The binder covers a mixed surface on its target, a HicB family antitoxin from an Endozoicomonas type II toxin-antitoxin system. Strands and a neighbouring helix present nonpolar side chains, while the surrounding loops carry acids and tyrosines. All structures and shifts in binding described here come from computation, not experiment.

Target sequence: MGNIYQDVQKALEEALEFSKGTDTRAIVHNKQRNPKVPTEDYGKQAEATGATIMLFKVGIETPRDSETAYGIIIPALCNDLYTTVSAADTFDEIVPMAREVAQLMMEEMTASGDFDLTTIIRANQQDYRNNPEYADFDQWIEVEIEF

The starting minibinder, 93 residues long: HLSFLERLEIPEDPEDREALIALFRALREIARRMEEEGNNRELSFQFRRVLRDFLRRNPRFREYSLELVEGMNEIMRDEDRERYIEEIIERLQ

The binder meets this surface mainly through helices 2 and 3. Each variant is built on, and compared with, the working design, meaning the best one so far.

Q: What does L55A, in binder helix 2, do?

A: Predicted binding is weaker. L55 rests against target S86, and alanine probably leaves that spot underfilled. The variant cannot be placed reliably on the target, so its contacts are unknown.

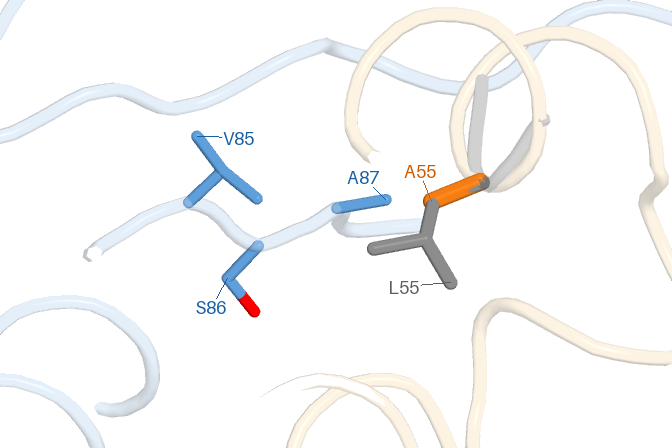
L55A is overlaid on the earlier pose, with the old side chain gray, the new one orange, and target V85, S86 and A87 blue. In every panel, a dashed line is a polar contact in that particular model; the text goes by what most predictions agree on, which may be fewer bonds.

Q: How does R77P, in helix 3, fare?

A: It ranks lower. R77 lies against target L81 and forms a salt bridge with target E108. Proline removes the charge and may distort the helix, though no dependable complex emerges to show this.

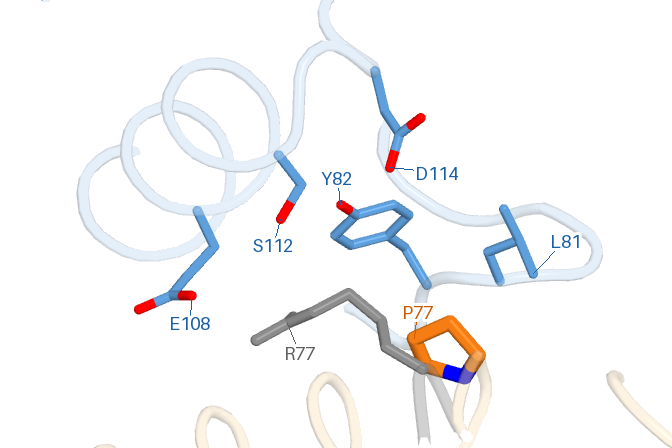
R77P is shown with target L81, Y82 and E108.

Q: What about F47S/V69A, in helices 2 and 3?

A: The pair weakens predicted binding and leaves the binder's placement uncertain. V69 touches target V85, while F47 has no lasting target contact and may support the binder's fold. Either change could be responsible.

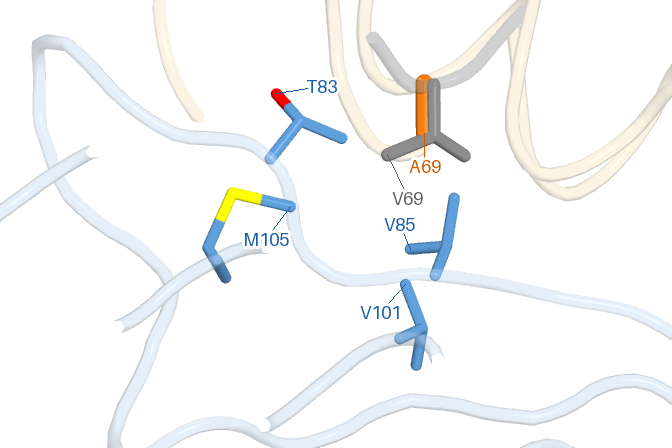
V69A is overlaid on the earlier pose near target V85, V101 and M105.

Q: What happens with R77H, in helix 3?

A: Predicted binding is much stronger, and this becomes the working design. Histidine gives up the salt bridge to target E108 but stays against L81, adds packing with Y82, and hydrogen bonds to Y82 and D114. A compact polar ring seems to suit this site. The binder also shifts, bringing its R41 against target E133 and its R52 against target G71, so the gain may not be wholly local.

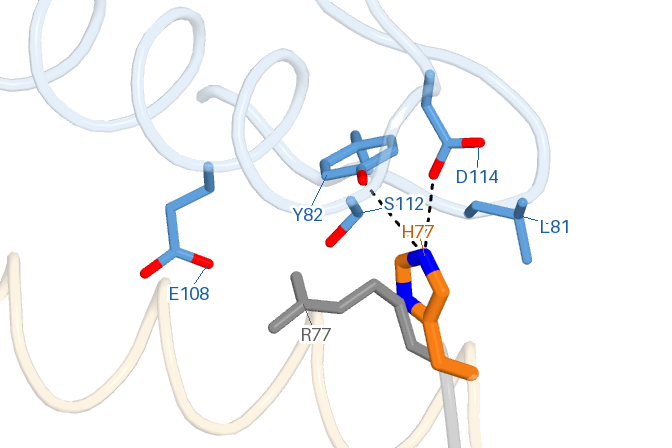
R77H is shown with target L81, Y82, E108 and D114.

Q: Next door in helix 3, what does M76I do?

A: The variant ranks far lower. Both side chains touch target L81, but the binder moves, losing the bond from its H77 to target D114 and the packing of its R41 against target E133. Isoleucine's branching near the backbone may fit poorly here.

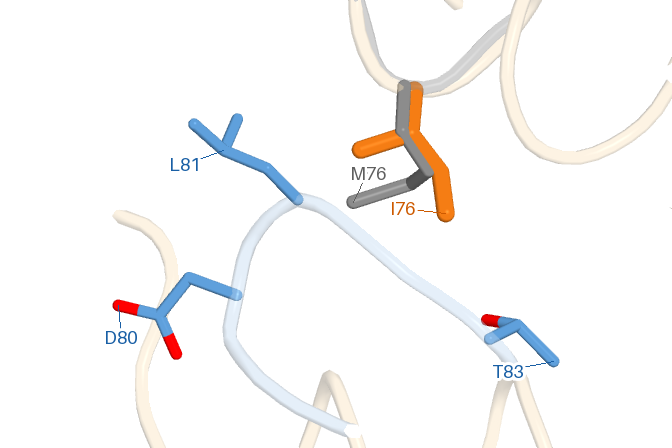
M76I appears near target D80, L81 and T83, with the old binder overlaid on the new pose.

Q: How does R48A, in helix 2, compare?

A: Predicted binding weakens. R48 lies along target C78 and T83 and hydrogen bonds to the backbone of N79, whereas alanine reaches only T83. New packing by binder S44 and F45 apparently does not compensate.

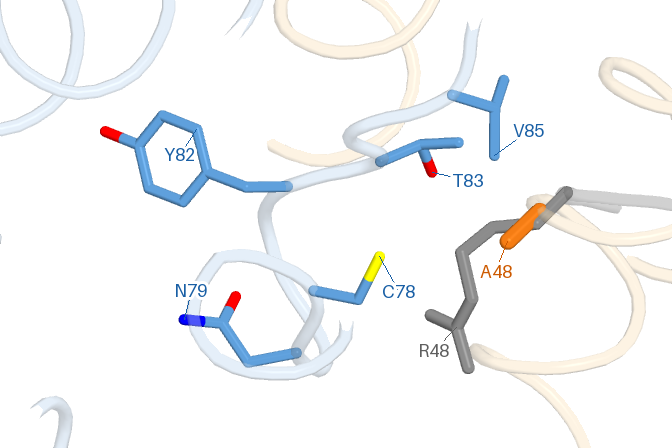
R48A is shown with target C78, N79 and T83.

Q: And R48F, at the same position?

A: It ranks much lower, with no trustworthy bound arrangement. Phenylalanine cannot donate arginine's hydrogen bond to target N79, and its rigid ring may crowd that loop.

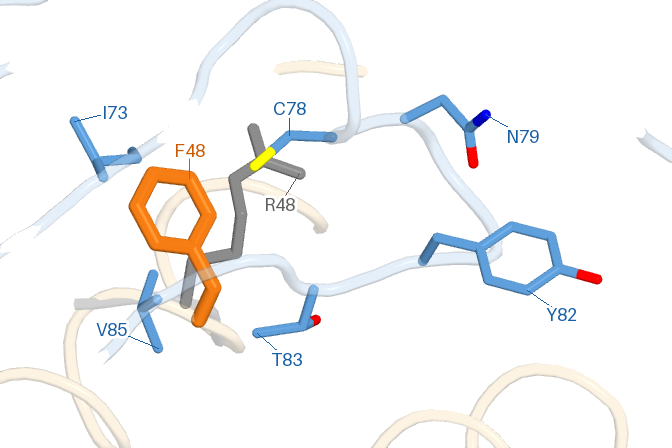
R48F is overlaid on the earlier pose near target C78, N79 and T83.

Q: What comes of Q46A/E70R, in helices 2 and 3?

A: Predicted binding is about the same, so neither change is kept. Binder position 46 has little to do with the target before or after. R70 stays against target L104 and turns a like-charge approach to E108 into a salt bridge. However, the binder shifts and its N73 loses a hydrogen bond to that same glutamate, possibly cancelling the benefit.

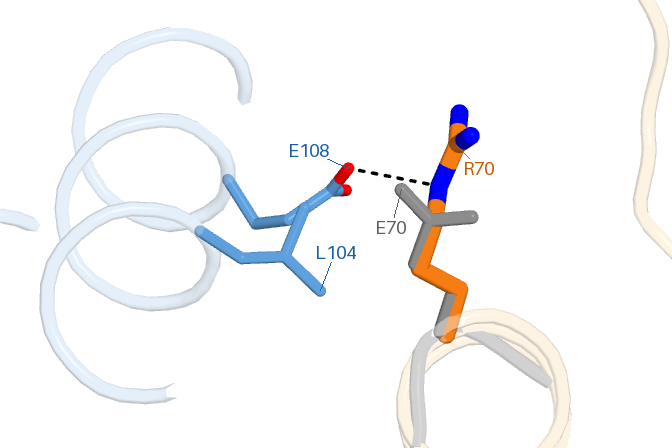
E70R appears near target L104 and E108, with the old binder overlaid on the new pose.

Q: What does E18K/N73F, in helices 1 and 3, do?

A: Predicted binding is far weaker, and the complex cannot be modelled with confidence. N73 sits against target Y82 and M105 and hydrogen bonds to E108 and the T83 backbone, bonds that a phenylalanine side chain cannot make. Binder E18 has no regular target contact, making N73F the likelier cause, though it is not tested alone.

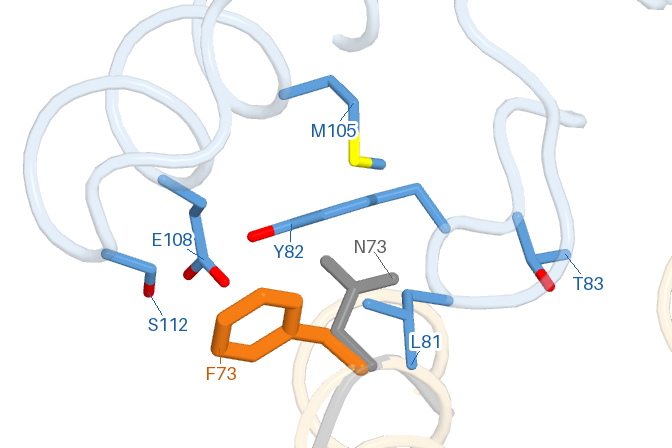
N73F is overlaid on the earlier pose near target Y82, T83, M105 and E108.

Q: How does M76Q, in helix 3, fare?

A: It ranks higher and is carried forward. Where methionine touches only target L81, glutamine lies against D80, L81 and Y82, and hydrogen bonds to the backbones of N79, D80 and T83 and to the T83 side chain. Its amide, both donor and acceptor, probably satisfies this loop's exposed polar groups. Binder H77 also gains a bond to the target's L81 backbone.

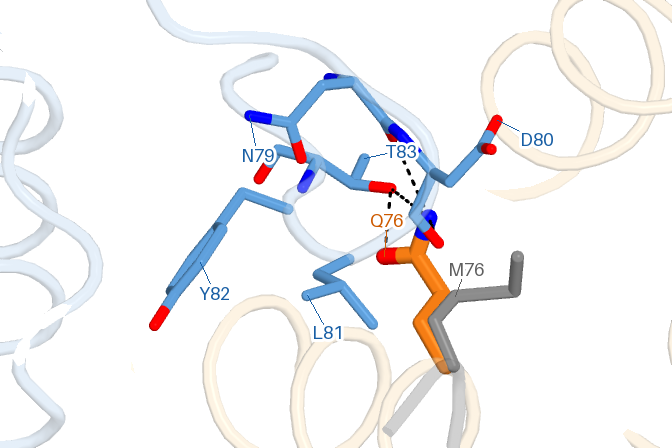
M76Q appears near target N79, D80, L81 and T83, with the old binder overlaid on the new pose.

Q: What about E42Q/N73Y, in helices 2 and 3?

A: This variant ranks far lower. Binder position 42 makes no persistent contact either way. Y73 touches target Y82 and E108 and hydrogen bonds to S112, but gives up asparagine's bonds to T83 and E108 and its packing with M105. Both aromatic replacements suggest a site suited to something small and polar, although each comes with another change.

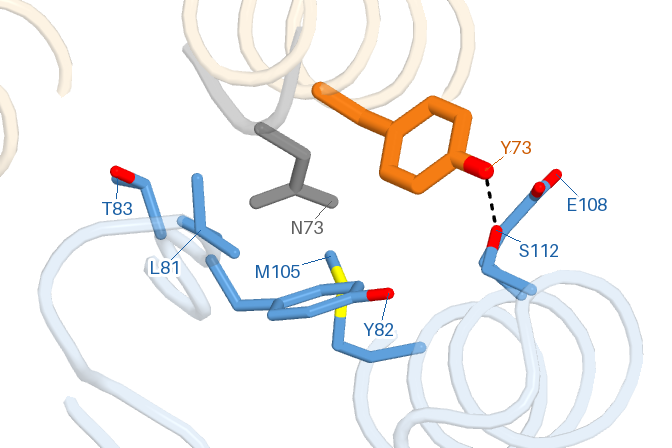
N73Y is shown with target Y82, T83, E108 and S112.

Q: What does E87R, in helix 4, do?

A: The ranking is essentially unchanged, and the working design stays. Neither side chain engages the target, which probably explains why reversing the charge matters so little.

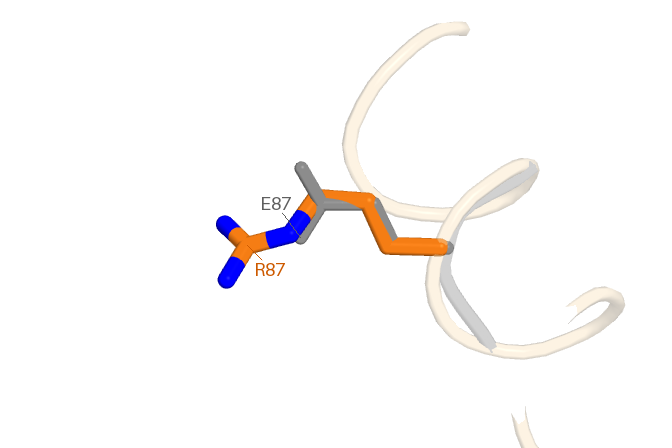
E87R is shown with no target residue close enough to draw.

Q: How does F45L/S65Q, in helices 2 and 3, compare?

A: Predicted binding holds level, and the pair is not kept. L45 retains phenylalanine's contact with target E133 but loses Y134. Binder S65 only grazes target S86 and M97, whereas glutamine hydrogen bonds to S86 and the A87 backbone and rests against A87. The changes could offset each other, or both could be neutral.

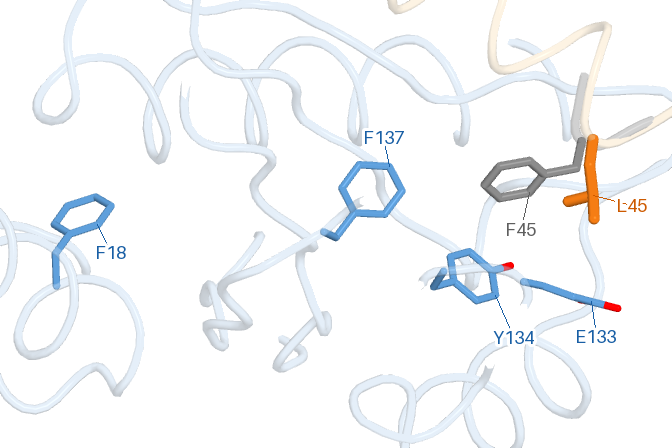
F45L is shown with target E133, Y134 and F137.

Q: What does F45L do alone?

A: It too ranks about the same and is set aside. The contact with target Y134 again disappears without evident cost, which implies that the extra bonds from S65Q add little.

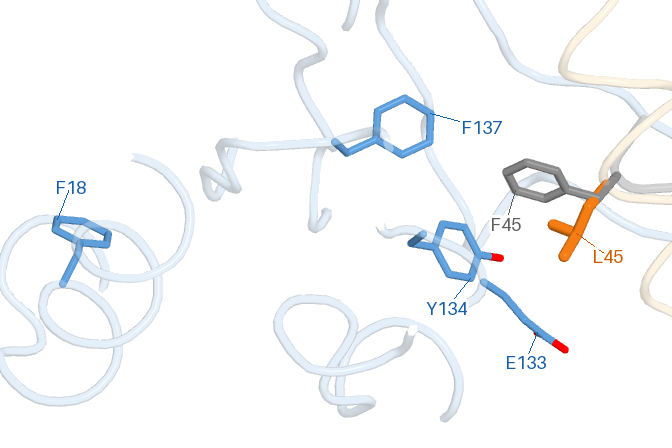
F45L is shown beside target F18, E133 and Y134.

Q: What happens with R49E, in helix 2?

A: Predicted binding becomes much weaker. A salt bridge with target D136 gives way to two neighbouring negative charges. The binder shifts and its R52 also loses its bridge to D136, so repulsion plausibly disturbs the wider patch.

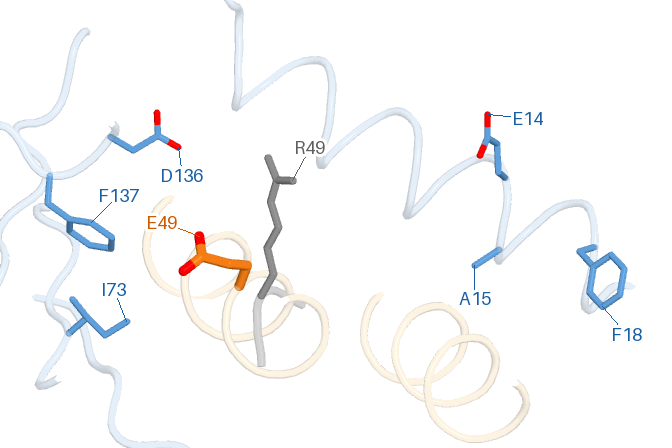
R49E is shown with target F18, D136 and F137.

Q: How does Q76R, in helix 3, fare?

A: It ranks far below the working design. Arginine still touches target D80 and L81 and bonds to the D80 backbone, but glutamine's bonds to N79 and T83 are gone. Binder H77 and R81 also lose bonds to this loop's backbone. Fit appears to matter more here than a positive charge near an acid.

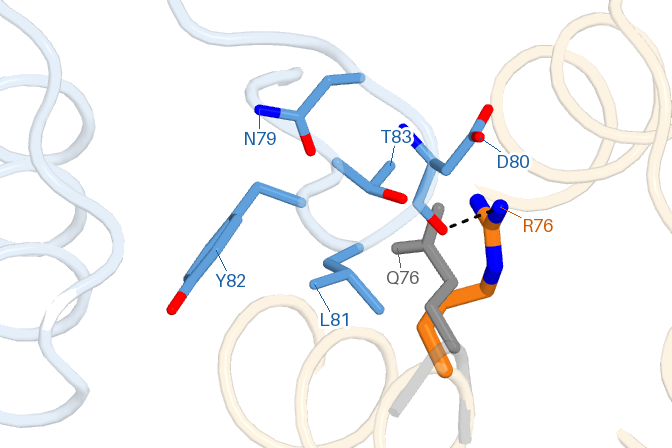
Q76R is shown with target N79, D80, L81 and T83.

Q: What does R41Y, in helix 2, do?

A: Predicted binding is weaker. Tyrosine still lies against target E133 but offers a hydrogen bond in place of the salt bridge, and binder F45 loses its contact with E133. The charge pairing seems to be worth more.

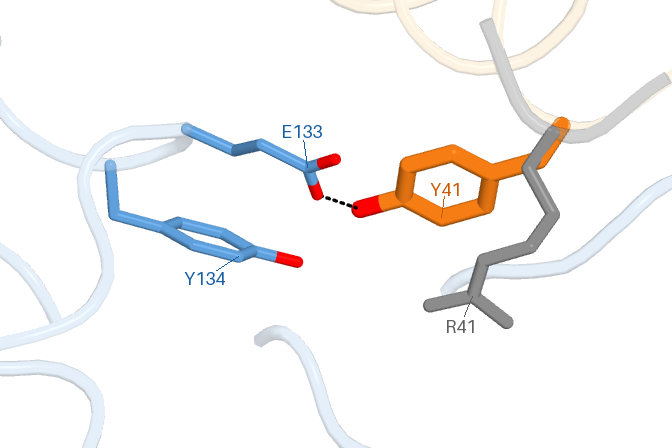
R41Y is shown with target E133 and Y134.

Q: What comes of F47R/R48E, side by side in helix 2?

A: Predicted binding is stronger, and both changes are kept. Unlike phenylalanine, R47 engages the target, hydrogen bonding to T83 and the backbones of N79 and D80. Binder E48 loses the bond to target N79 but stays against C78 and T83 and adds I73. Arginine's bonding role seems to move one position along, though neither change is tested alone. The gain comes despite some losses, including the bond from binder N73 to target T83.

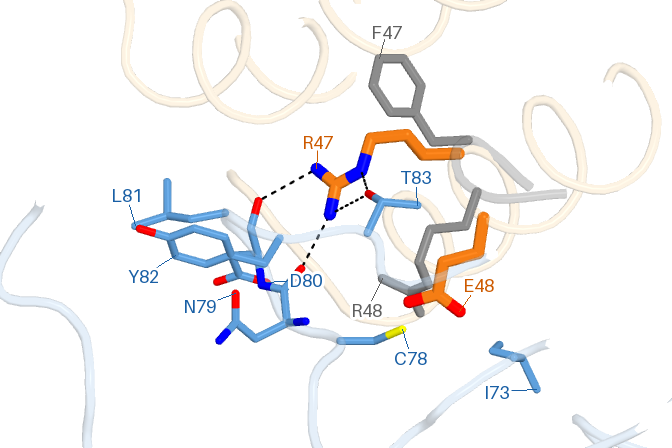
F47R/R48E is shown with target I73, C78, N79, D80 and T83.

Q: What does F45L, in helix 2, do in this new setting?

A: The ranking hardly moves, and the change is not adopted. Leucine now touches both target E133 and Y134, as phenylalanine does, so either nonpolar side chain appears adequate.

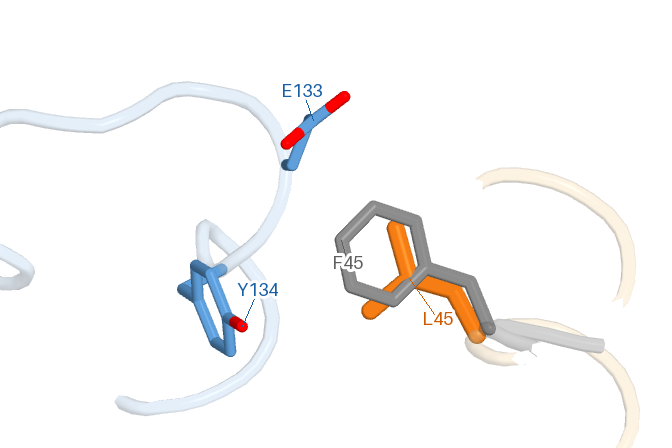
F45L is shown with target E133 and Y134.

The best design overall carries F47R/R48E/M76Q/R77H. It ranks far higher than the start, and its interface is predicted with confidence.

Final sequence: HLSFLERLEIPEDPEDREALIALFRALREIARRMEEEGNNRELSFQRERVLRDFLRRNPRFREYSLELVEGMNEIQHDEDRERYIEEIIERLQ

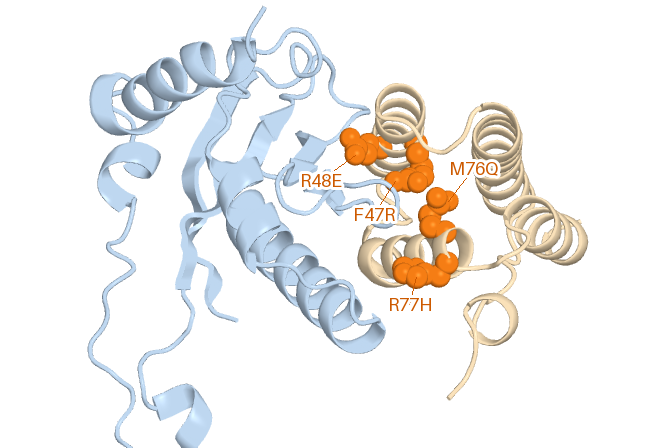
The final complex has the target in pale blue, the binder in pale orange, and side chains that differ from the start as orange spheres.

Against this target, the predictions favor well-fitted hydrogen bonding to the loop from C78 to T83, especially its backbone. On the binder, that means histidine at 77, reaching target Y82 and D114, glutamine at 76, and arginine at 47 together with glutamate at 48. They also favor arginines at binder 41 and 49, facing target E133 and D136, alongside the untested salt bridges of binder R52, R56 and R62. Leucine at binder 55 is worth keeping, as probably are V69 and the small, polar N73, while position 45 accepts phenylalanine or leucine.

The predictions disfavor an acid at binder 49, proline at 77, isoleucine or arginine at 76, alanine or phenylalanine at 48, and probably aromatic rings at 73. An added salt bridge or hydrogen bond, as at binder 70 or 65, does not guarantee stronger predicted binding, so weigh each new contact against what happens across the rest of the interface.